# Substitution analysis of a minibinder against a Pseudonocardia cupin domain

The target is a cupin domain from Pseudonocardia, possibly one domain of a larger protein. Its binding site consists mainly of β-strands and presents an open strand edge, nonpolar side chains and flanking arginines.

Target sequence: MDGQAASSSFHSRSITVAPGEDRPHDEDEWQGALIVVEAGEIELRCKAGGRRTFRTGAVLWFTGLDLASVHNPGTEPAVFRGITRG

Starting minibinder (63 residues): MDLEELKRLLSRLLGIPAVSIEARKEGKNTVLYFERSDGPRSELLVPDPEAVQEFLREWDRAQ

Modelled complex:
């Protein structure tokens, strides 16, 4: 029943976006990252102009979204955590 | 894409019991709707479902 342990390791980091803050998005920074919204809400702002808001509990895959920025449209701090391969 | 596997892996990653998962196409993207027994419905925006599925499998093995 026991399998070999995977050689991969995972790293996570949390980002806080202040109320009304617009955080410029860097594709290289978040390549292959799974994102979890841990507090508040974030609004993804695409380079083409689309916008979509995600609340606490949402999960996102930032690669392939063509984002310009991540914005906090709320009045409370927003926190998202990015999980990446080590 | 294996939706039952995704439900299981996401539940483990998020630490919540999931009731159901549903996939819908929205333009170029797939959106997964993740129903929770203990809170509001969650969304996962998945432009590349195969990449996310492999990511979650690797994550699960490393736990």
């Amino acid at each position: 029943m026991d399998g070999q342990a995977a050689s991969s390791s995972f790293h996570s980091r949390s980002i806080t976006v202040a109320p009304g803050e617009d955080r410029p998005h860097d594709e290289d920074e978040w390549q292959g990252a799974l994102i979890v919204v841990e507090a508040g809400e974030i609004e993804l702002r695409c380079k083409a102009g689309g916008r979509r808001t995600f609340r606490t509990g949402a999960v996102l895959w930032f690669t392939g979204l063509d984002l310009a920025s991540v914005h906090n449209p709320g009045t409370e701090p927003a926190v998202f955590r990015g999980i990446t391969r080590g | 894409m294996d939706l039952e596997e995704l439900k299981r892996l996401l539940s483990r990653l998020l630490g919540i019991p999931a009731v159901s998962i549903e996939a819908r196409k929205e333009g170029k993207n797939t959106v997964l709707y993740f129903e929770r027994s203990d809170g509001p419905r969650s969304e996962l925006l998945v432009p590349d479902p195969e990449a996310v599925q492999e990511f979650l499998r690797e994550w699960d093995r490393a736990q």

All structures described here are computer-generated, and all effects on binding are predicted from them rather than measured.

In the starting design, Glu43 and Leu45 of binder strand 3 form backbone hydrogen bonds with the strand carrying target Val59 and Trp61. Binder helix 1 meets target Leu34, Val36, Val59 and Ile83, while helix 2 covers a surface that includes target Phe10, Trp61 and Arg85.

Each mutant is built on, and compared with, the baseline: the best design so far, initially the starting sequence. Residues belong to the binder unless labelled as the target's.

## 1. S42L and W59Y

S42L replaces a strand 3 serine that grazes target Gly57, and W59Y replaces a helix 2 tryptophan resting on target Phe10. The mutant is a weaker predicted binder than the baseline and is set aside.

Leu42 makes no lasting contact, while Tyr59 touches target Phe10 and Ile83. Glu43 and Leu45 lose their backbone hydrogen bonds to target Val59. Disturbed strand pairing may explain the decline, but neither substitution is isolated.

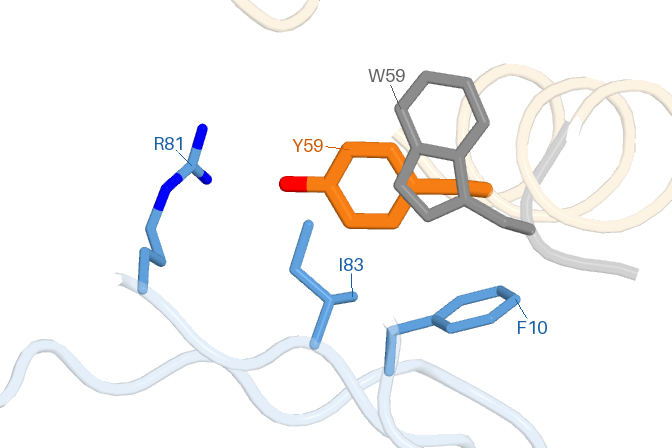
W59Y beside target Phe10, Arg81 and Ile83, with the old side chain in gray, the new one in orange and target residues in blue. Dashes in these pictures mark polar contacts in a single prediction; some don't hold up in repeat predictions, and the text doesn't count them.

## 2. L10K and W59Y

Here W59Y accompanies L10K, at a helix 1 leucine in marginal contact with target Val59. Modelling suggests that the binder loses affinity, so the baseline stands.

Lys10 lies against target Val59, and Tyr59 again meets target Phe10 and Ile83. Leu14 gains target Leu34, but Leu13 leaves both target Leu34 and Ile83. A charge beside a nonpolar patch, the smaller aromatic ring, or both could be responsible.

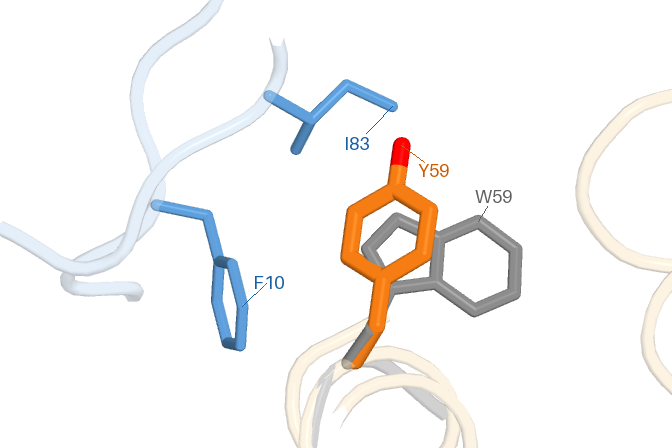
W59Y in the L10K double mutant, with target Phe10 and Ile83.

## 3. W59A

W59A, on its own, removes the indole ring that contacts target Phe10. Introduced into this binder, it is a predicted setback for binding and is not kept.

The mutant cannot be placed reliably on the target, so its contacts are uncertain. A methyl group is probably too small to replace the surface that tryptophan offers to an aromatic partner.

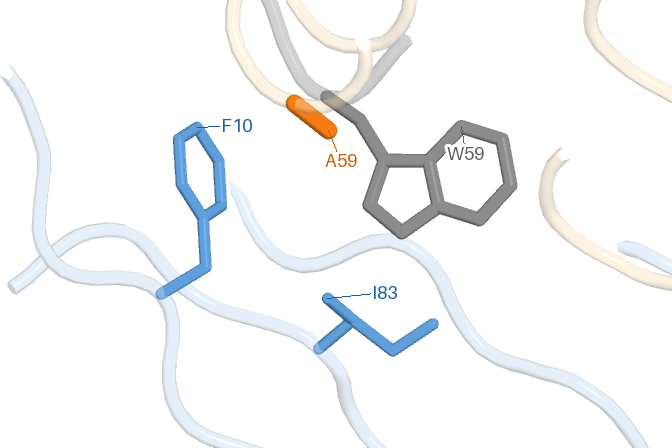
W59A, shown with target Phe10 and Ile83.

## 4. Y33Q and W59L

Y33Q alters a strand 2 tyrosine that brushes target Arg52, and W59L makes the side chain beside target Phe10 aliphatic. In the modelled complex, the pair is affinity-reducing, and it is dropped.

Gln33 has no persistent partner, Leu59 touches target Phe10 and Ile83, and Leu13 loses target Leu34 and Ile83. Arg24 also approaches the like-charged target Arg52. The causes cannot be separated, although every mutant lacking Trp59 fares worse, consistent with a preference for its large ring.

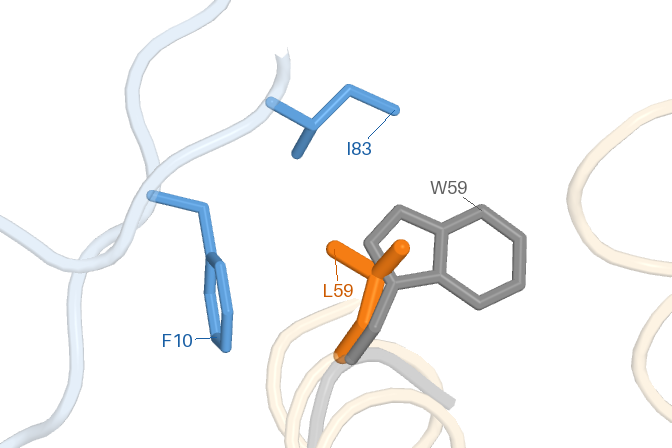
W59L, shown with target Phe10 and Ile83.

## 5. E58D

E58D shortens a helix 2 glutamate that touches target Phe10 and forms a salt bridge with target Arg85. The mutant is expected to bind about as well as the baseline, which is retained.

Asp58 preserves both interactions, suggesting that the shorter acid still has enough reach.

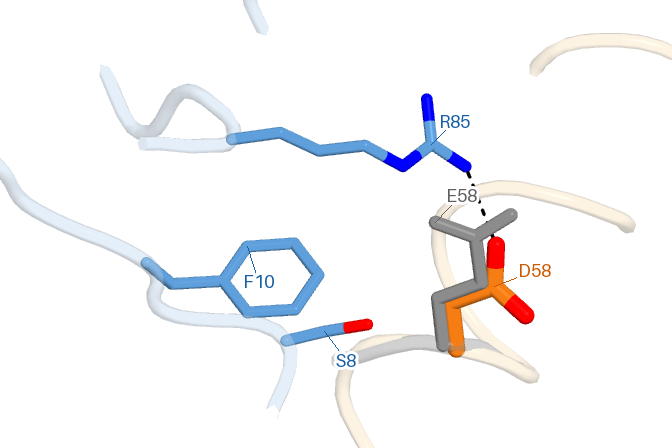
E58D, shown with target Ser8, Phe10 and Arg85.

## 6. V52L

V52L enlarges a helix 2 valine seated against target Trp61. The model suggests that this leaves affinity lower than before, so valine stays.

Leu52 still meets target Trp61, and the unchanged contacts do not explain the loss. The longer side chain may fit less comfortably against the ring.

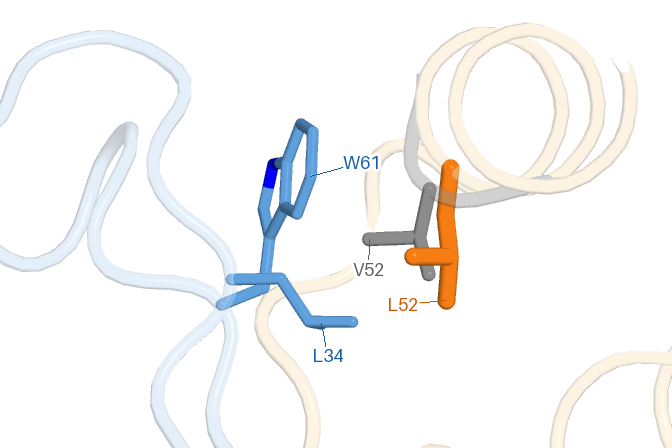
V52L, shown with target Leu34 and Trp61.

## 7. Y33E

Y33E puts an acid in place of the strand 2 tyrosine that lightly touches target Arg52. The mutant is comparable to the baseline in predicted binding and is not adopted.

Despite its complementary charge, Glu33 forms no stable salt bridge, and Arg24 again sits near target Arg52. The tyrosine ring appears dispensable, which points tentatively to W59L as the liability in mutant 4.

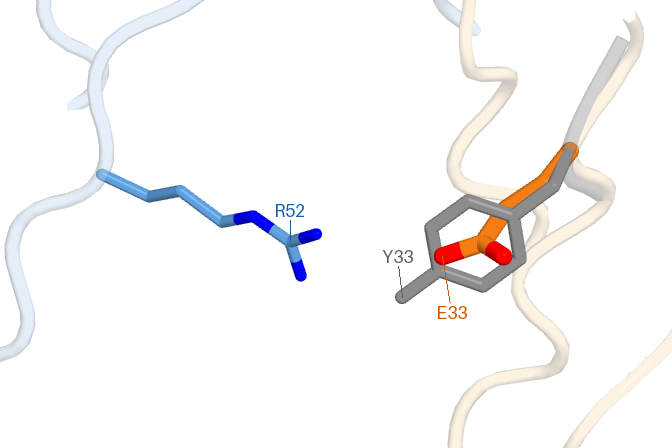
Y33E, shown with target Arg52.

## 8. V46S

V46S replaces a strand 3 valine that has no consistent contact with the target. Modelling suggests that the binder gains affinity, and this mutant becomes the baseline.

Ser46 settles against target Trp61 and Leu45 reaches target Leu60, while Pro47 gives up target Trp61 and Leu13 gives up target Ile83. A small, unbranched side chain may let the end of the strand sit closer to the target.

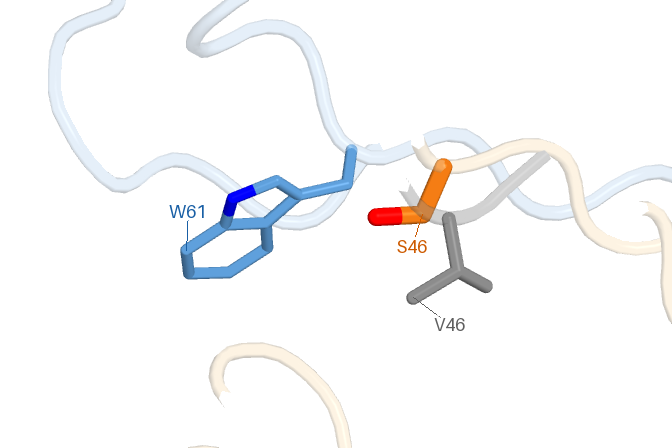
V46S, shown with target Trp61.

## 9. L32F

L32F enlarges a strand 2 leucine that makes no sustained target contact. In this binder, the substitution is a large predicted improvement, and it joins V46S in the baseline.

Phe32 does not engage the target either. Elsewhere, Leu13 gains target Val59, and Leu45 exchanges target Leu60 for target Arg52. The ring may fill out the binder's own core and adjust how helix 1 and strand 3 are presented, but the contacts alone do not account for so large a gain.

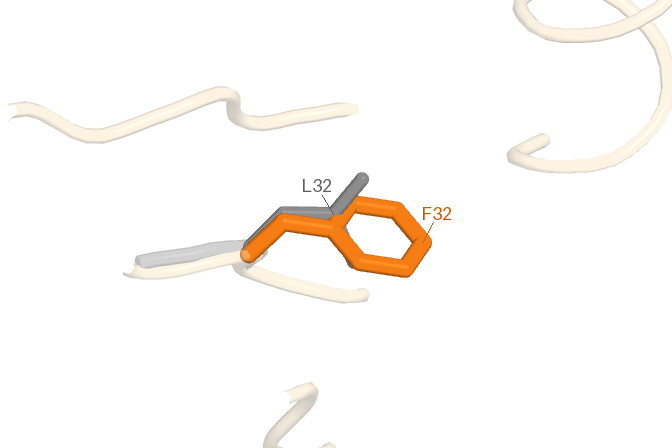
L32F, with no target residue near enough to be drawn.

## 10. E43L and E54N

E43L replaces a strand 3 glutamate that forms a salt bridge with target Arg52, leans on target Phe54 and pairs with the backbone of target Val59. E54N neutralizes a helix 2 residue that grazes target Arg85. In the modelled complex, the combination is strongly affinity-reducing, and it is rejected.

Leu43 touches target Val59 but loses the salt bridge, the aromatic contact and the backbone hydrogen bond, while Asn54 has no regular partner. The losses at position 43 are the likelier cause, though neither substitution is tested alone.

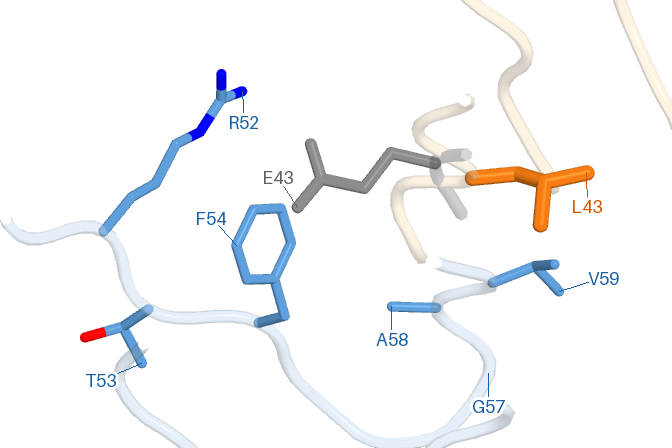
E43L, shown with target residues including Arg52, Phe54 and Val59.

## 11. L44F

L44F places an aromatic ring on strand 3, where leucine contacts target Val59. The mutant is expected to bind far more weakly than the baseline, so leucine remains.

Phe44 still touches target Val59, as Leu10 now does, but Ser46 loses target Trp61. The bulky, rigid ring may crowd the interface and shift the end of the strand.

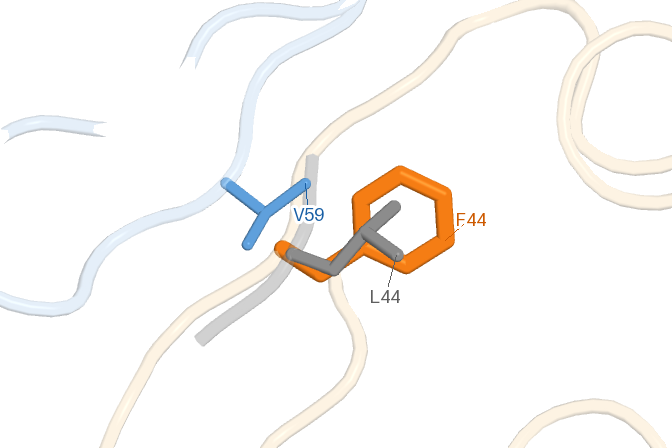
L44F, shown with target Val59.

## 12. P40K and Q53L

P40K on strand 3 and Q53L on helix 2 both replace residues without lasting target contacts. The model suggests that they leave affinity higher than before, and both enter the baseline.

Neither new side chain engages the target, but Ser42 now forms hydrogen bonds to the backbone of target Gly57 and Ala58. Removing proline may relax the start of the strand, and leucine may stabilize the helix. Their individual contributions are unresolved.

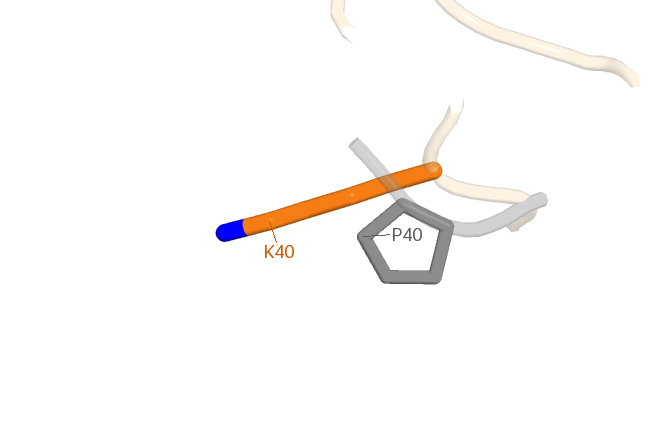
P40K, with no target residue near enough to be drawn.

## 13. K28W and L44D

K28W replaces a loop lysine that hydrogen-bonds to the backbone of target Gly64 and lies against target Leu65. L44D introduces an acid where leucine meets target Val59. The mutant is a much weaker predicted binder than the baseline and is discarded.

Trp28 keeps neither of the lysine's contacts. Asp44 stays beside target Val59, while Leu13 loses target Leu34, Val36 and Val59. A carboxylate against a nonpolar surface is probably costly, although the lost loop contacts may also matter.

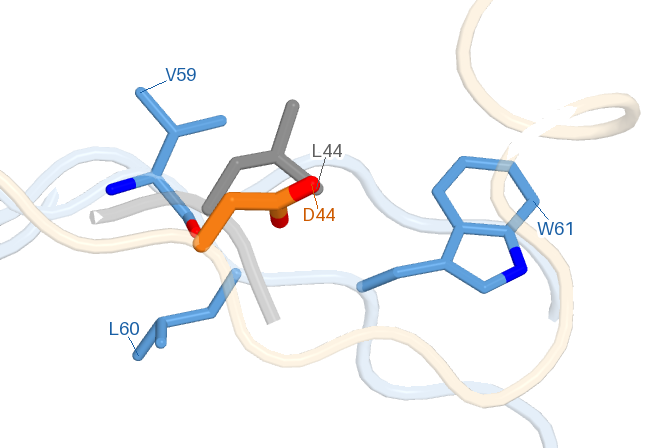
L44D, shown with target Val59, Leu60 and Trp61.

## 14. V31F

V31F enlarges a strand 2 valine that only skims target Arg52. Modelling suggests that the binder roughly retains its affinity, and the baseline is unchanged.

Phe31 reaches target Arg52 and Phe54, while Leu45 trades target Arg52 for target Leu60. The ring may redistribute packing without adding much overall.

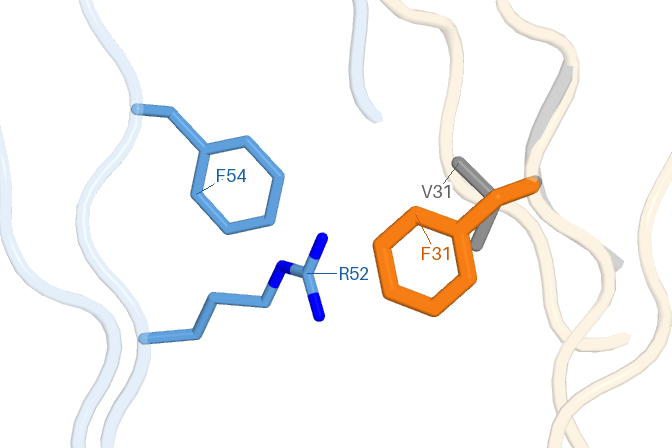
V31F, shown with target Arg52 and Phe54.

## 15. D48N

D48N removes the charge from a loop aspartate at the fringe of target Trp61. Introduced into the baseline, it is predicted to be neutral for binding and is not carried forward.

Asn48 makes the same glancing contact, suggesting that the charge contributes little here.

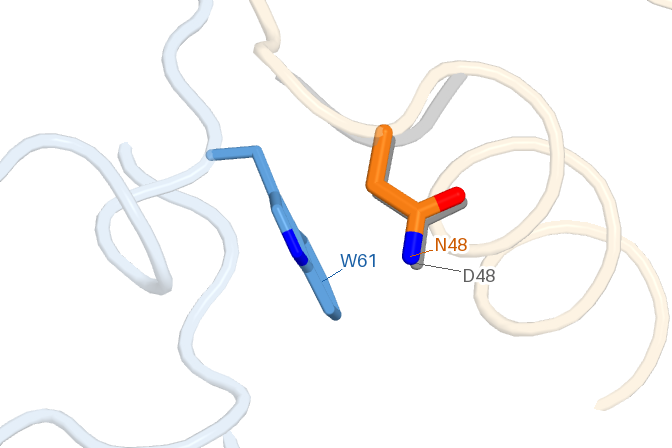
D48N, shown with target Trp61.

## 16. E58P

E58P puts proline late in helix 2, where glutamate touches target Phe10 and forms a salt bridge with target Arg85. In the modelled complex, the substitution is about affinity-neutral, and glutamate is kept.

Pro58 contacts both target residues without the salt bridge. That bridge may be worth little, and proximity to the chain's end may limit proline's usual cost to a helix.

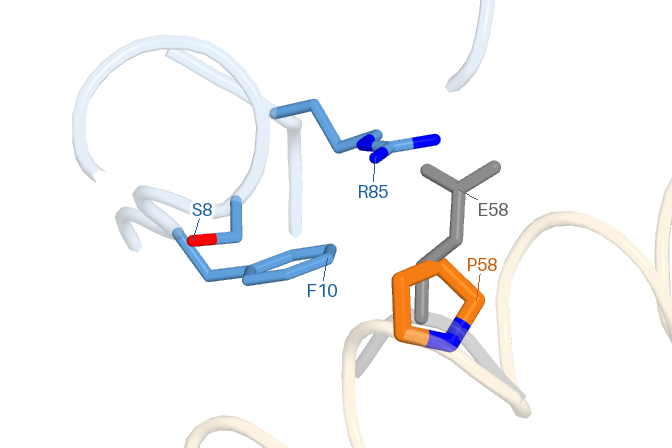
E58P, shown with target Ser8, Phe10 and Arg85.

## 17. D48E

D48E lengthens the loop aspartate that grazes target Trp61. The mutant is expected to bind about as tightly as the baseline and does not replace it.

Glu48 lies against target Trp61 and hydrogen-bonds to it. The cost of ordering and desolvating a flexible, charged side chain may offset these contacts.

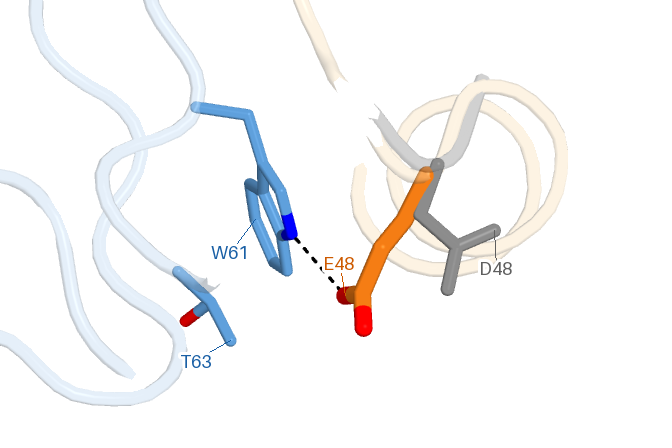
D48E, shown with target Trp61 and Thr63.

## Final design and target preferences

The best design is mutant 12, which carries L32F, P40K, V46S and Q53L. Its predicted binding is far better than that of the starting design, and its interface is modelled with confidence.

Final sequence: MDLEELKRLLSRLLGIPAVSIEARKEGKNTVFYFERSDGKRSELLSPDPEAVLEFLREWDRAQ

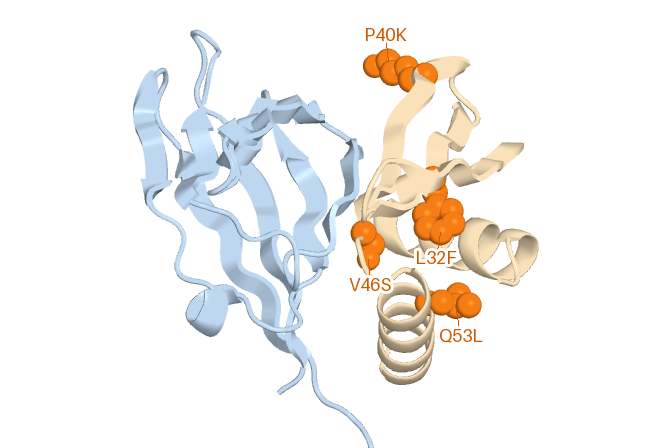
The final complex, with the target in pale blue, the binder in pale orange and side chains that differ from the start as orange spheres.

The predictions favor a binder whose strand 3 pairs with the backbone of target Val59 and Trp61. Along that strand, they favor serine at 42 for hydrogen bonding, glutamate at 43 opposite target Arg52, leucine at 44 against target Val59 and a small serine at 46 beside target Trp61. On helix 2, they favor compact Val52 against target Trp61 and the large ring of Trp59 against target Phe10. Leu13, Leu45 and Phe55 supply broad nonpolar contact in the models, although none is varied here. Positions without direct contact also matter: Phe32 is favored, as are Lys40 and Leu53 together.

The substitutions tried singly at positions 31, 33, 48 and 58 change predicted binding little, even where they add contacts. The predictions argue against an aromatic ring at 44, a longer side chain at 52 and a smaller one at 59. With less certainty, because the evidence comes from double mutants, they also disfavor placing a charge beside target Val59 or giving up the polar contacts of Lys28 and Glu43.